The target is a lysozyme from Gammaproteobacteria, a member of an enzyme family known for cutting bacterial cell walls. The site was a broad surface of loops, helices and a short stretch of strand, and the binder was an 85-residue, largely helical miniprotein. All structures and binding effects described here were computed, not measured.

Target sequence: MQISEKGLAKLKGYEGCSLTSYRCPAGVWTIGYGHTLGVKPGDAITEQQAEQFLLDDLAPVYITIEHNVKVKLTQGQFDALCSFIFNCGAGAFVRSTLLKKLNAGDYNGAANEFMRWNMAGGRILPGLDARRASEKTMFLS

Starting binder: DDEGHYLTDRQLGQFYRKLMKIFDAKSKDSLKELAKLMKDYGRPDEDEPYLKEFEKLFKNPNSTREEVQELYLEYAKVLKERYSQ

Structure prediction before any mutation:
């Protein structure tokens, strides 16, 4: 199973894109929708290349879903999980109550768990809150 | 309750990419969009000095992407330290 065109468009909107390379705070050269492998200072790419990097970087996300989710997923559920895992990380997903509820067949409970991933430093971050709400809507679609 | 209590490097990258898109657009709405972006990821009550510095860069037509990136890297250290707990 792979991300739909609609899911990919949403993910691109959440992530934002840089067509020129930049250094993240950790010193890693980064481009596109957050791609790092092989990125050098002064690199410039097209939107088409940025999309291909994003699709390549989603392959491990698909593997994470395949190996850990024990229930059937709709396309909307799959797309939402792709966006969540891409943003929050595979380790966080694997340990999450979201995954536990999902594997218990509690799809509505799993949908509600998205909203727990909207905080940092003990405060809700409005940017994360908005993204989680959009992902929950996608999951329920 | 330990899920989603810190800001990941990917989430900081989102901030940067949106920041630079606003800067590059140089639209009449850029200062409003900047303020919203800072509200979405920062603490408006604590981070006003950084907002003011970004506004200075955005208002100056001679500001470079490198100047904005330098300020971003300084602010990102604050965010990372604040939200790593």

The binder's first helix lay against target Glu15, Tyr22 and Asn87, its fourth helix covered Pro25, and its middle section met the loop carrying Arg123 and Gly127. Each design was made from the baseline, the best binder up to that point, and compared with it.

Engineered into the starting binder, arginine 17 to tyrosine and leucine 73 to isoleucine sharply loosened predicted binding. In the first helix, Arg17 had formed a salt bridge with target Glu15 and hydrogen bonds to Tyr22 and the backbone of Glu15 and Gly16. Leu73 had rested on target Pro25. The variant could not be placed reliably, so its contacts were unknown and neither substitution could be singled out.

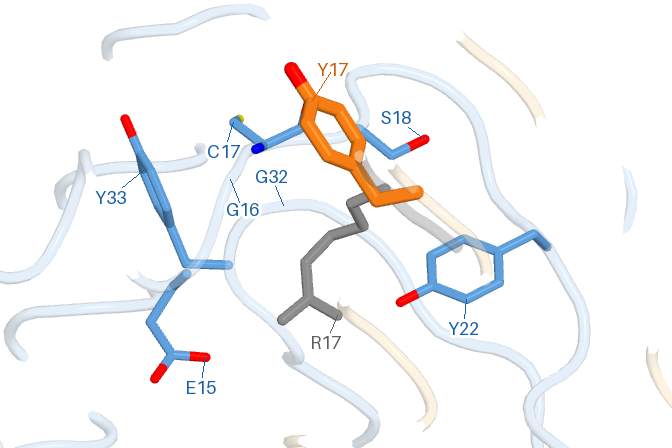
Arginine 17 to tyrosine near target Glu15, Gly16 and Tyr22, with the old side chain gray, the new one orange and target residues blue. These views use one predicted model apiece and draw its polar contacts as dashes; the text counts only contacts that most of the models share.

Given arginine 17 to glutamate alone, the binder was expected to bind far worse. Again no trustworthy pose emerged. Reversing the charge beside target Glu15 probably turned attraction into repulsion, and neither glutamate nor tyrosine can donate arginine's fan of hydrogen bonds.

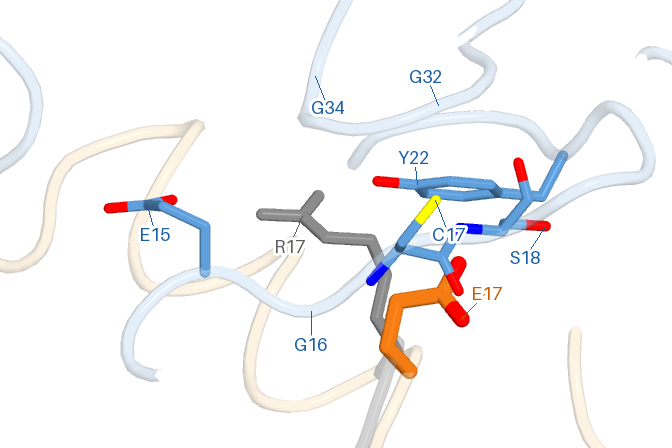
Arginine 17 to glutamate near target Glu15, Gly16 and Tyr22.

In terms of predicted binding, glutamine 69 to asparagine was an improvement. From the fourth helix, glutamine had only grazed target Tyr22 and Arg23. Asparagine, one carbon shorter, hydrogen-bonded to the Arg23 backbone, and binder Leu73 gained packing on Arg23 and Cys24. The shorter amide apparently had the right reach, and Asn69 joined the baseline.

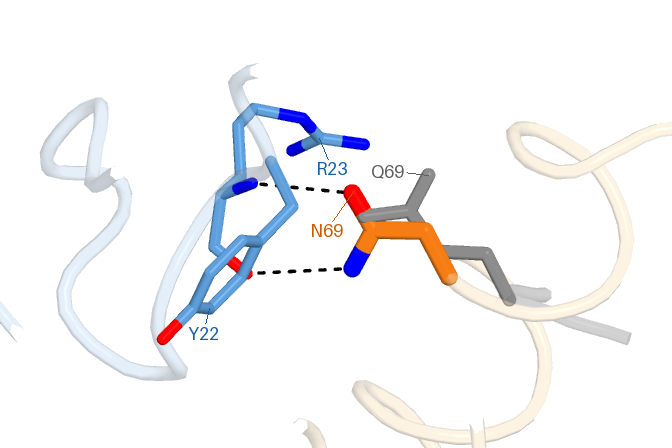
Glutamine 69 to asparagine beside target Tyr22 and Arg23.

With tyrosine 16 to phenylalanine and asparagine 69 to arginine, the modelled interaction suffered. Phe16, in the first helix, still leaned on target Tyr22. Arg69 lost the backbone hydrogen bond and brought a positive charge close to target Arg23. That made it the likelier cause, though the two were not separated.

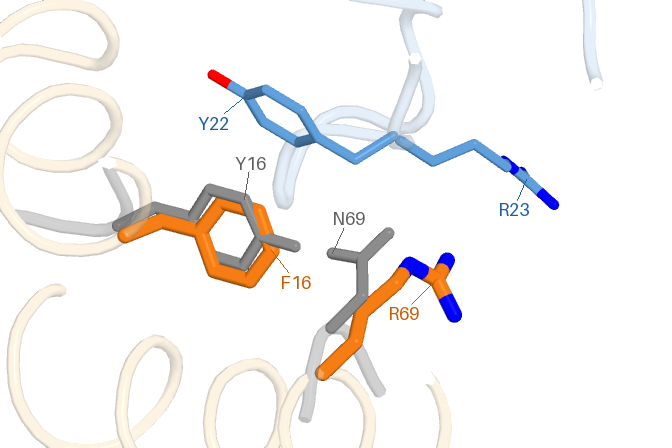
Tyrosine 16 to phenylalanine and asparagine 69 to arginine beside target Tyr22 and Arg23.

The computed effect of arginine 10 to isoleucine with glutamine 11 to threonine was strongly unfavorable. At the start of the first helix, Arg10 had bonded to the backbone of target Tyr33 and Gly34, while Gln11 had bonded to Asn87 and packed against Leu128. Ile10 retained only packing on Asn87, and Thr11 hardly reached the target. Binder Thr8 and Gln14 also lost their bonds to Asn87.

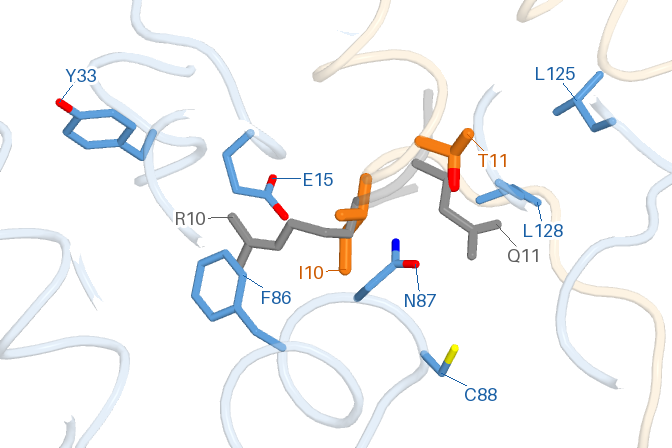
Arginine 10 to isoleucine and glutamine 11 to threonine near target Tyr33, Asn87 and Leu128.

Introduced into the baseline, asparagine 69 to proline weakened predicted binding. The bond to the target's Arg23 backbone vanished, with no lasting contact in its place. Proline cannot donate a hydrogen bond and may also have strained the helix.

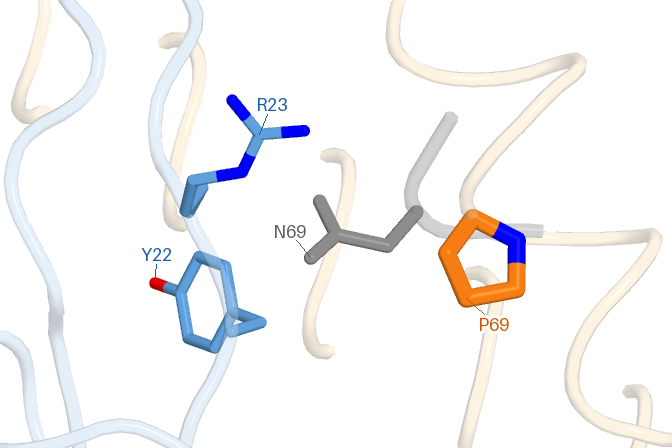
Asparagine 69 to proline beside target Tyr22 and Arg23.

A binder carrying leucine 7 to isoleucine and leucine 73 to phenylalanine was expected to bind worse. Leu7, in the opening loop, had packed on target Ala120 and Leu125, which isoleucine only brushed. Phe73 kept target Cys24 and Pro25 but lost Arg23, and binder Asn69 lost its hydrogen bond. Both residues stayed hydrophobic, so shape seemed to matter at one or both positions.

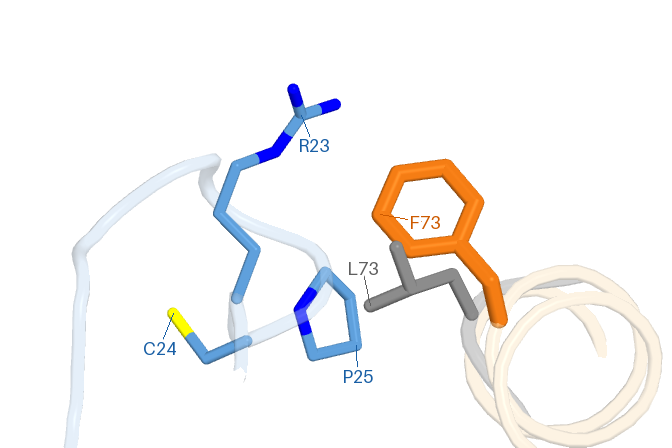
Leucine 73 to phenylalanine beside target Arg23, Cys24 and Pro25.

Arginine 10 to leucine with glutamine 11 to methionine was neither a clear gain nor a loss in predicted binding, so the baseline stood. Leu10 packed on target Asn87 and Met11 on Leu128, without either original side chain's hydrogen bonds. Those bonds were therefore not indispensable. Unlike the isoleucine and threonine pair, this one preserved the Leu128 packing and the neighbors' bonds to Asn87, perhaps because leucine and methionine suit a helix better than beta-branched residues do.

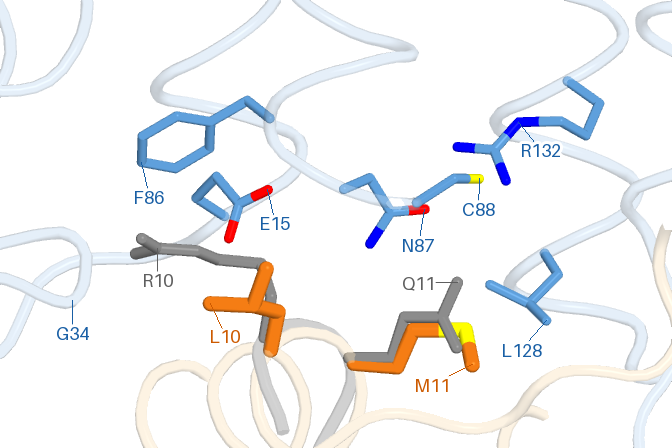
Arginine 10 to leucine and glutamine 11 to methionine near target Phe86, Asn87 and Leu128.

With asparagine 69 to glutamate, the computed interaction was poorer. Glutamate only skimmed target Tyr22 and Arg23, forming no salt bridge despite the opposite charge. Like glutamine, arginine and proline, it missed the backbone hydrogen bond, which seemed to be what this position rewarded.

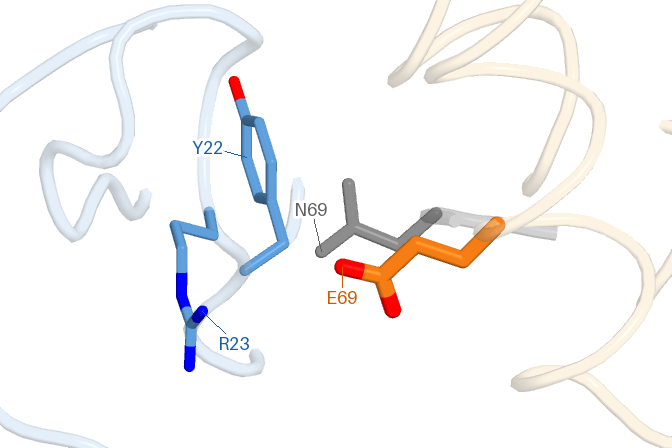
Asparagine 69 to glutamate beside target Tyr22 and Arg23.

The predicted effect of aspartate 40 to glycine was unfavorable. Asp40, in the second helix, had packed on target Gly127 and shared a backbone-to-backbone hydrogen bond with it. Glycine kept neither contact, suggesting that the side chain helped position the main chain.

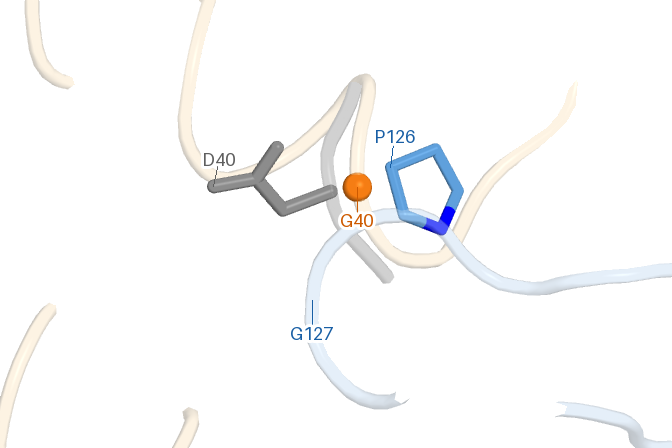
Aspartate 40 to glycine beside target Pro126 and Gly127.

Built into the baseline, arginine 43 to lysine left predicted binding about the same and was not kept. Both residues, in the loop after the second helix, packed on target Arg123 and held a positive charge next to it, so the chemistry changed little.

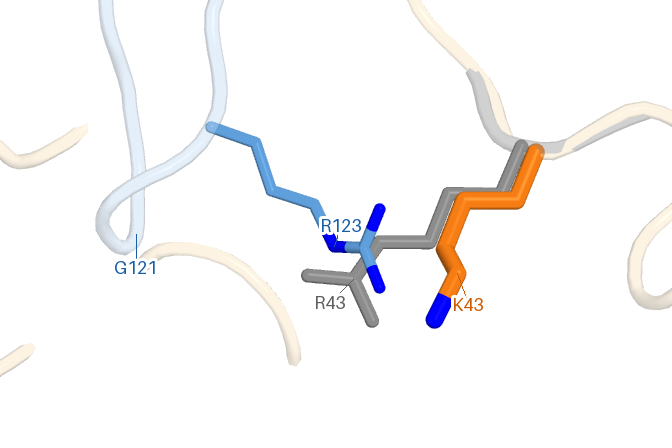
Arginine 43 to lysine near target Gly121 and Arg123.

Given glutamine 14 to tyrosine, the binder was expected to hold the target less well. The ring kept the first helix's packing on target Tyr14 and Glu15 but lost the hydrogen bonds to Asn87, Arg131 and the Tyr14 backbone. Its bulk may have fitted poorly, and the lost bonds alone need not have been the cause.

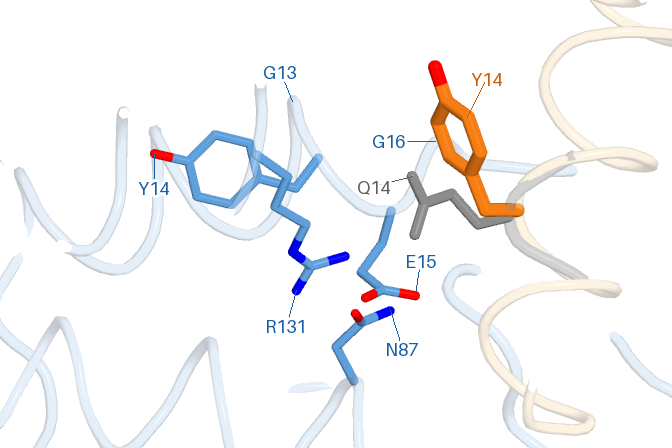
Binder glutamine 14 to tyrosine near target Tyr14, Glu15, Asn87 and Arg131.

For predicted binding, arginine 43 to glutamine was a step forward. Glutamine still packed on target Arg123 but replaced the like-charge pairing with a hydrogen bond, which lysine had not done. Binder Tyr83 gained a backbone bond to target Gly121, although binder Arg82 now sat close to Arg123. A neutral acceptor evidently suited position 43, and Gln43 joined Asn69 in the baseline.

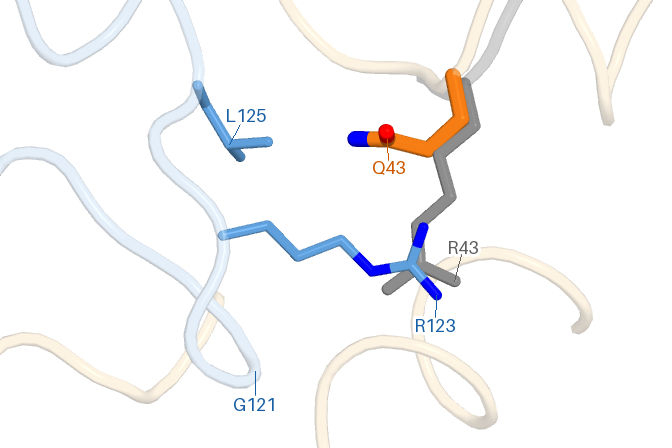
Arginine 43 to glutamine near target Gly121, Arg123 and Leu125.

With glycine 4 to valine and arginine 65 to glutamate, the modelled interaction was essentially unaffected. Val4, in the opening loop, lost glycine's faint contacts around target Trp117, while Glu65, in the fourth helix, gained a hydrogen bond to Thr20. The changes may have been minor or may have cancelled, and neither was carried forward.

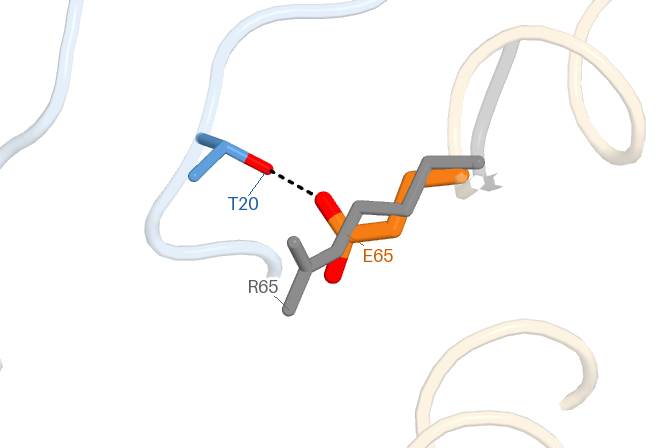
Arginine 65 to glutamate beside target Thr20.

The computed effect of glutamine 11 to aspartate on binding was unfavorable. Aspartate kept a hydrogen bond to target Asn87 but no longer packed on it or on Leu128. Together with the threonine and methionine variants, this suggested that position 11 needed enough length to reach Leu128.

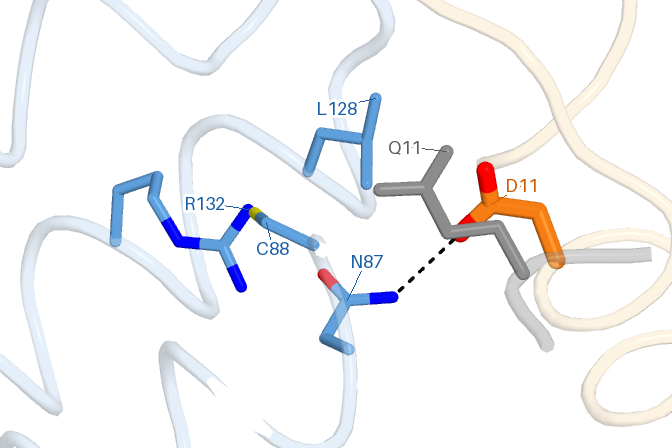
Glutamine 11 to aspartate near target Asn87 and Leu128.

Placed in the baseline, glycine 13 to leucine greatly weakened predicted binding. This first-helix glycine had scarcely met target Tyr22, whereas leucine packed on Tyr22 and Cys24. The added contacts did not explain the result, though a bulky side chain may have crowded a spot where the helix needed to lie close.

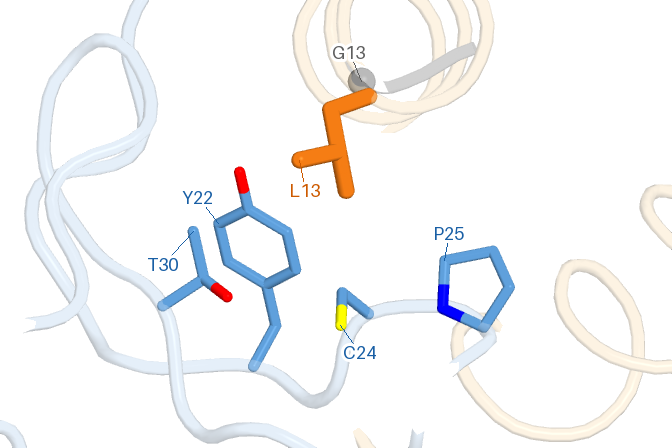
Binder glycine 13 to leucine near target Tyr22, Cys24 and Pro25.

With aspartate 40 to valine, the binder was expected to bind worse. Valine still packed on target Gly127 but, like glycine, lost the backbone hydrogen bond. Packing alone apparently could not replace it.

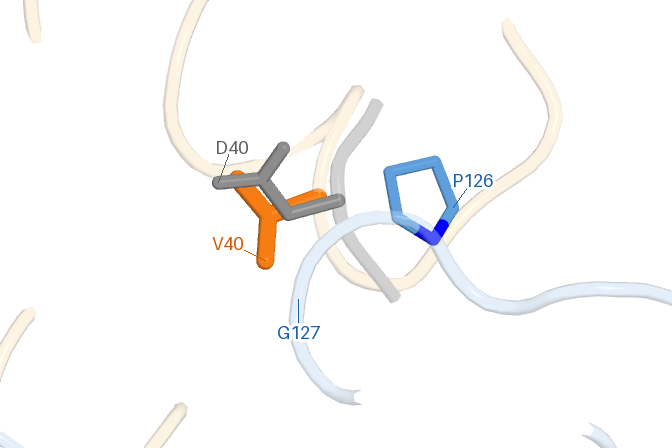
Aspartate 40 to valine beside target Pro126 and Gly127.

In terms of predicted binding, glutamine 14 to alanine with tyrosine 16 to glutamine was an improvement. Ala14 kept its packing on target Glu15 while giving up the bonds to Asn87 and Arg131, so those were dispensable in this combination. Gln16 still lay against target Tyr22 and added a hydrogen bond to the Arg23 backbone. Binder Arg17 also gained a bond to the target's Tyr33 backbone. Neither substitution was tested alone, and both were kept.

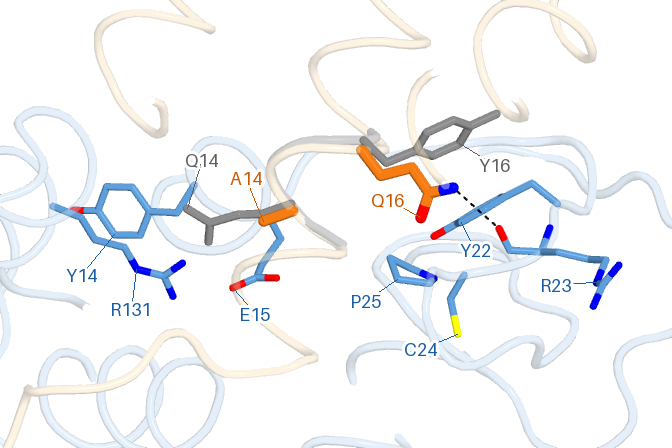
Glutamine 14 to alanine and tyrosine 16 to glutamine near target Glu15, Tyr22, Arg23 and Arg131.

That design, carrying Ala14, Gln16, Gln43 and Asn69, was the best overall. It had a confidently modelled interface and was predicted to bind far better than the starting binder.

Final binder: DDEGHYLTDRQLGAFQRKLMKIFDAKSKDSLKELAKLMKDYGQPDEDEPYLKEFEKLFKNPNSTREEVNELYLEYAKVLKERYSQ

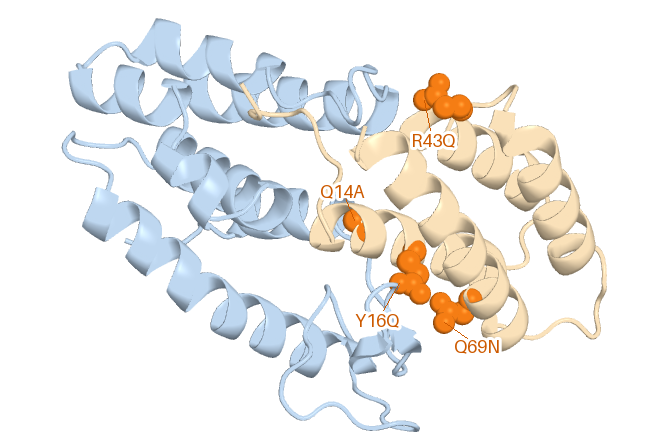
The final complex, with the target pale blue, the binder pale orange and the side chains that differ from the start as orange spheres.

For this target, the predictions favored an arginine at binder position 17, pairing with target Glu15 and bonding to the nearby backbone. They favored neutral amides of the right reach: Asn69 for the target's Arg23 backbone and Gln43 for Arg123. Gln16, also bonded to the Arg23 backbone, did well in combination with the small Ala14. The models preferred aspartate at 40, against target Gly127, and a side chain at 11 long enough to meet Leu128. Leucines at 7 and 73 looked worth keeping, though they were changed only in paired substitutions.

The predictions argued against tyrosine at 14, bulk in place of Gly13, beta-branched residues together at 10 and 11, a negative charge at 17, and positive charges at 43 or 69 facing the target's arginines.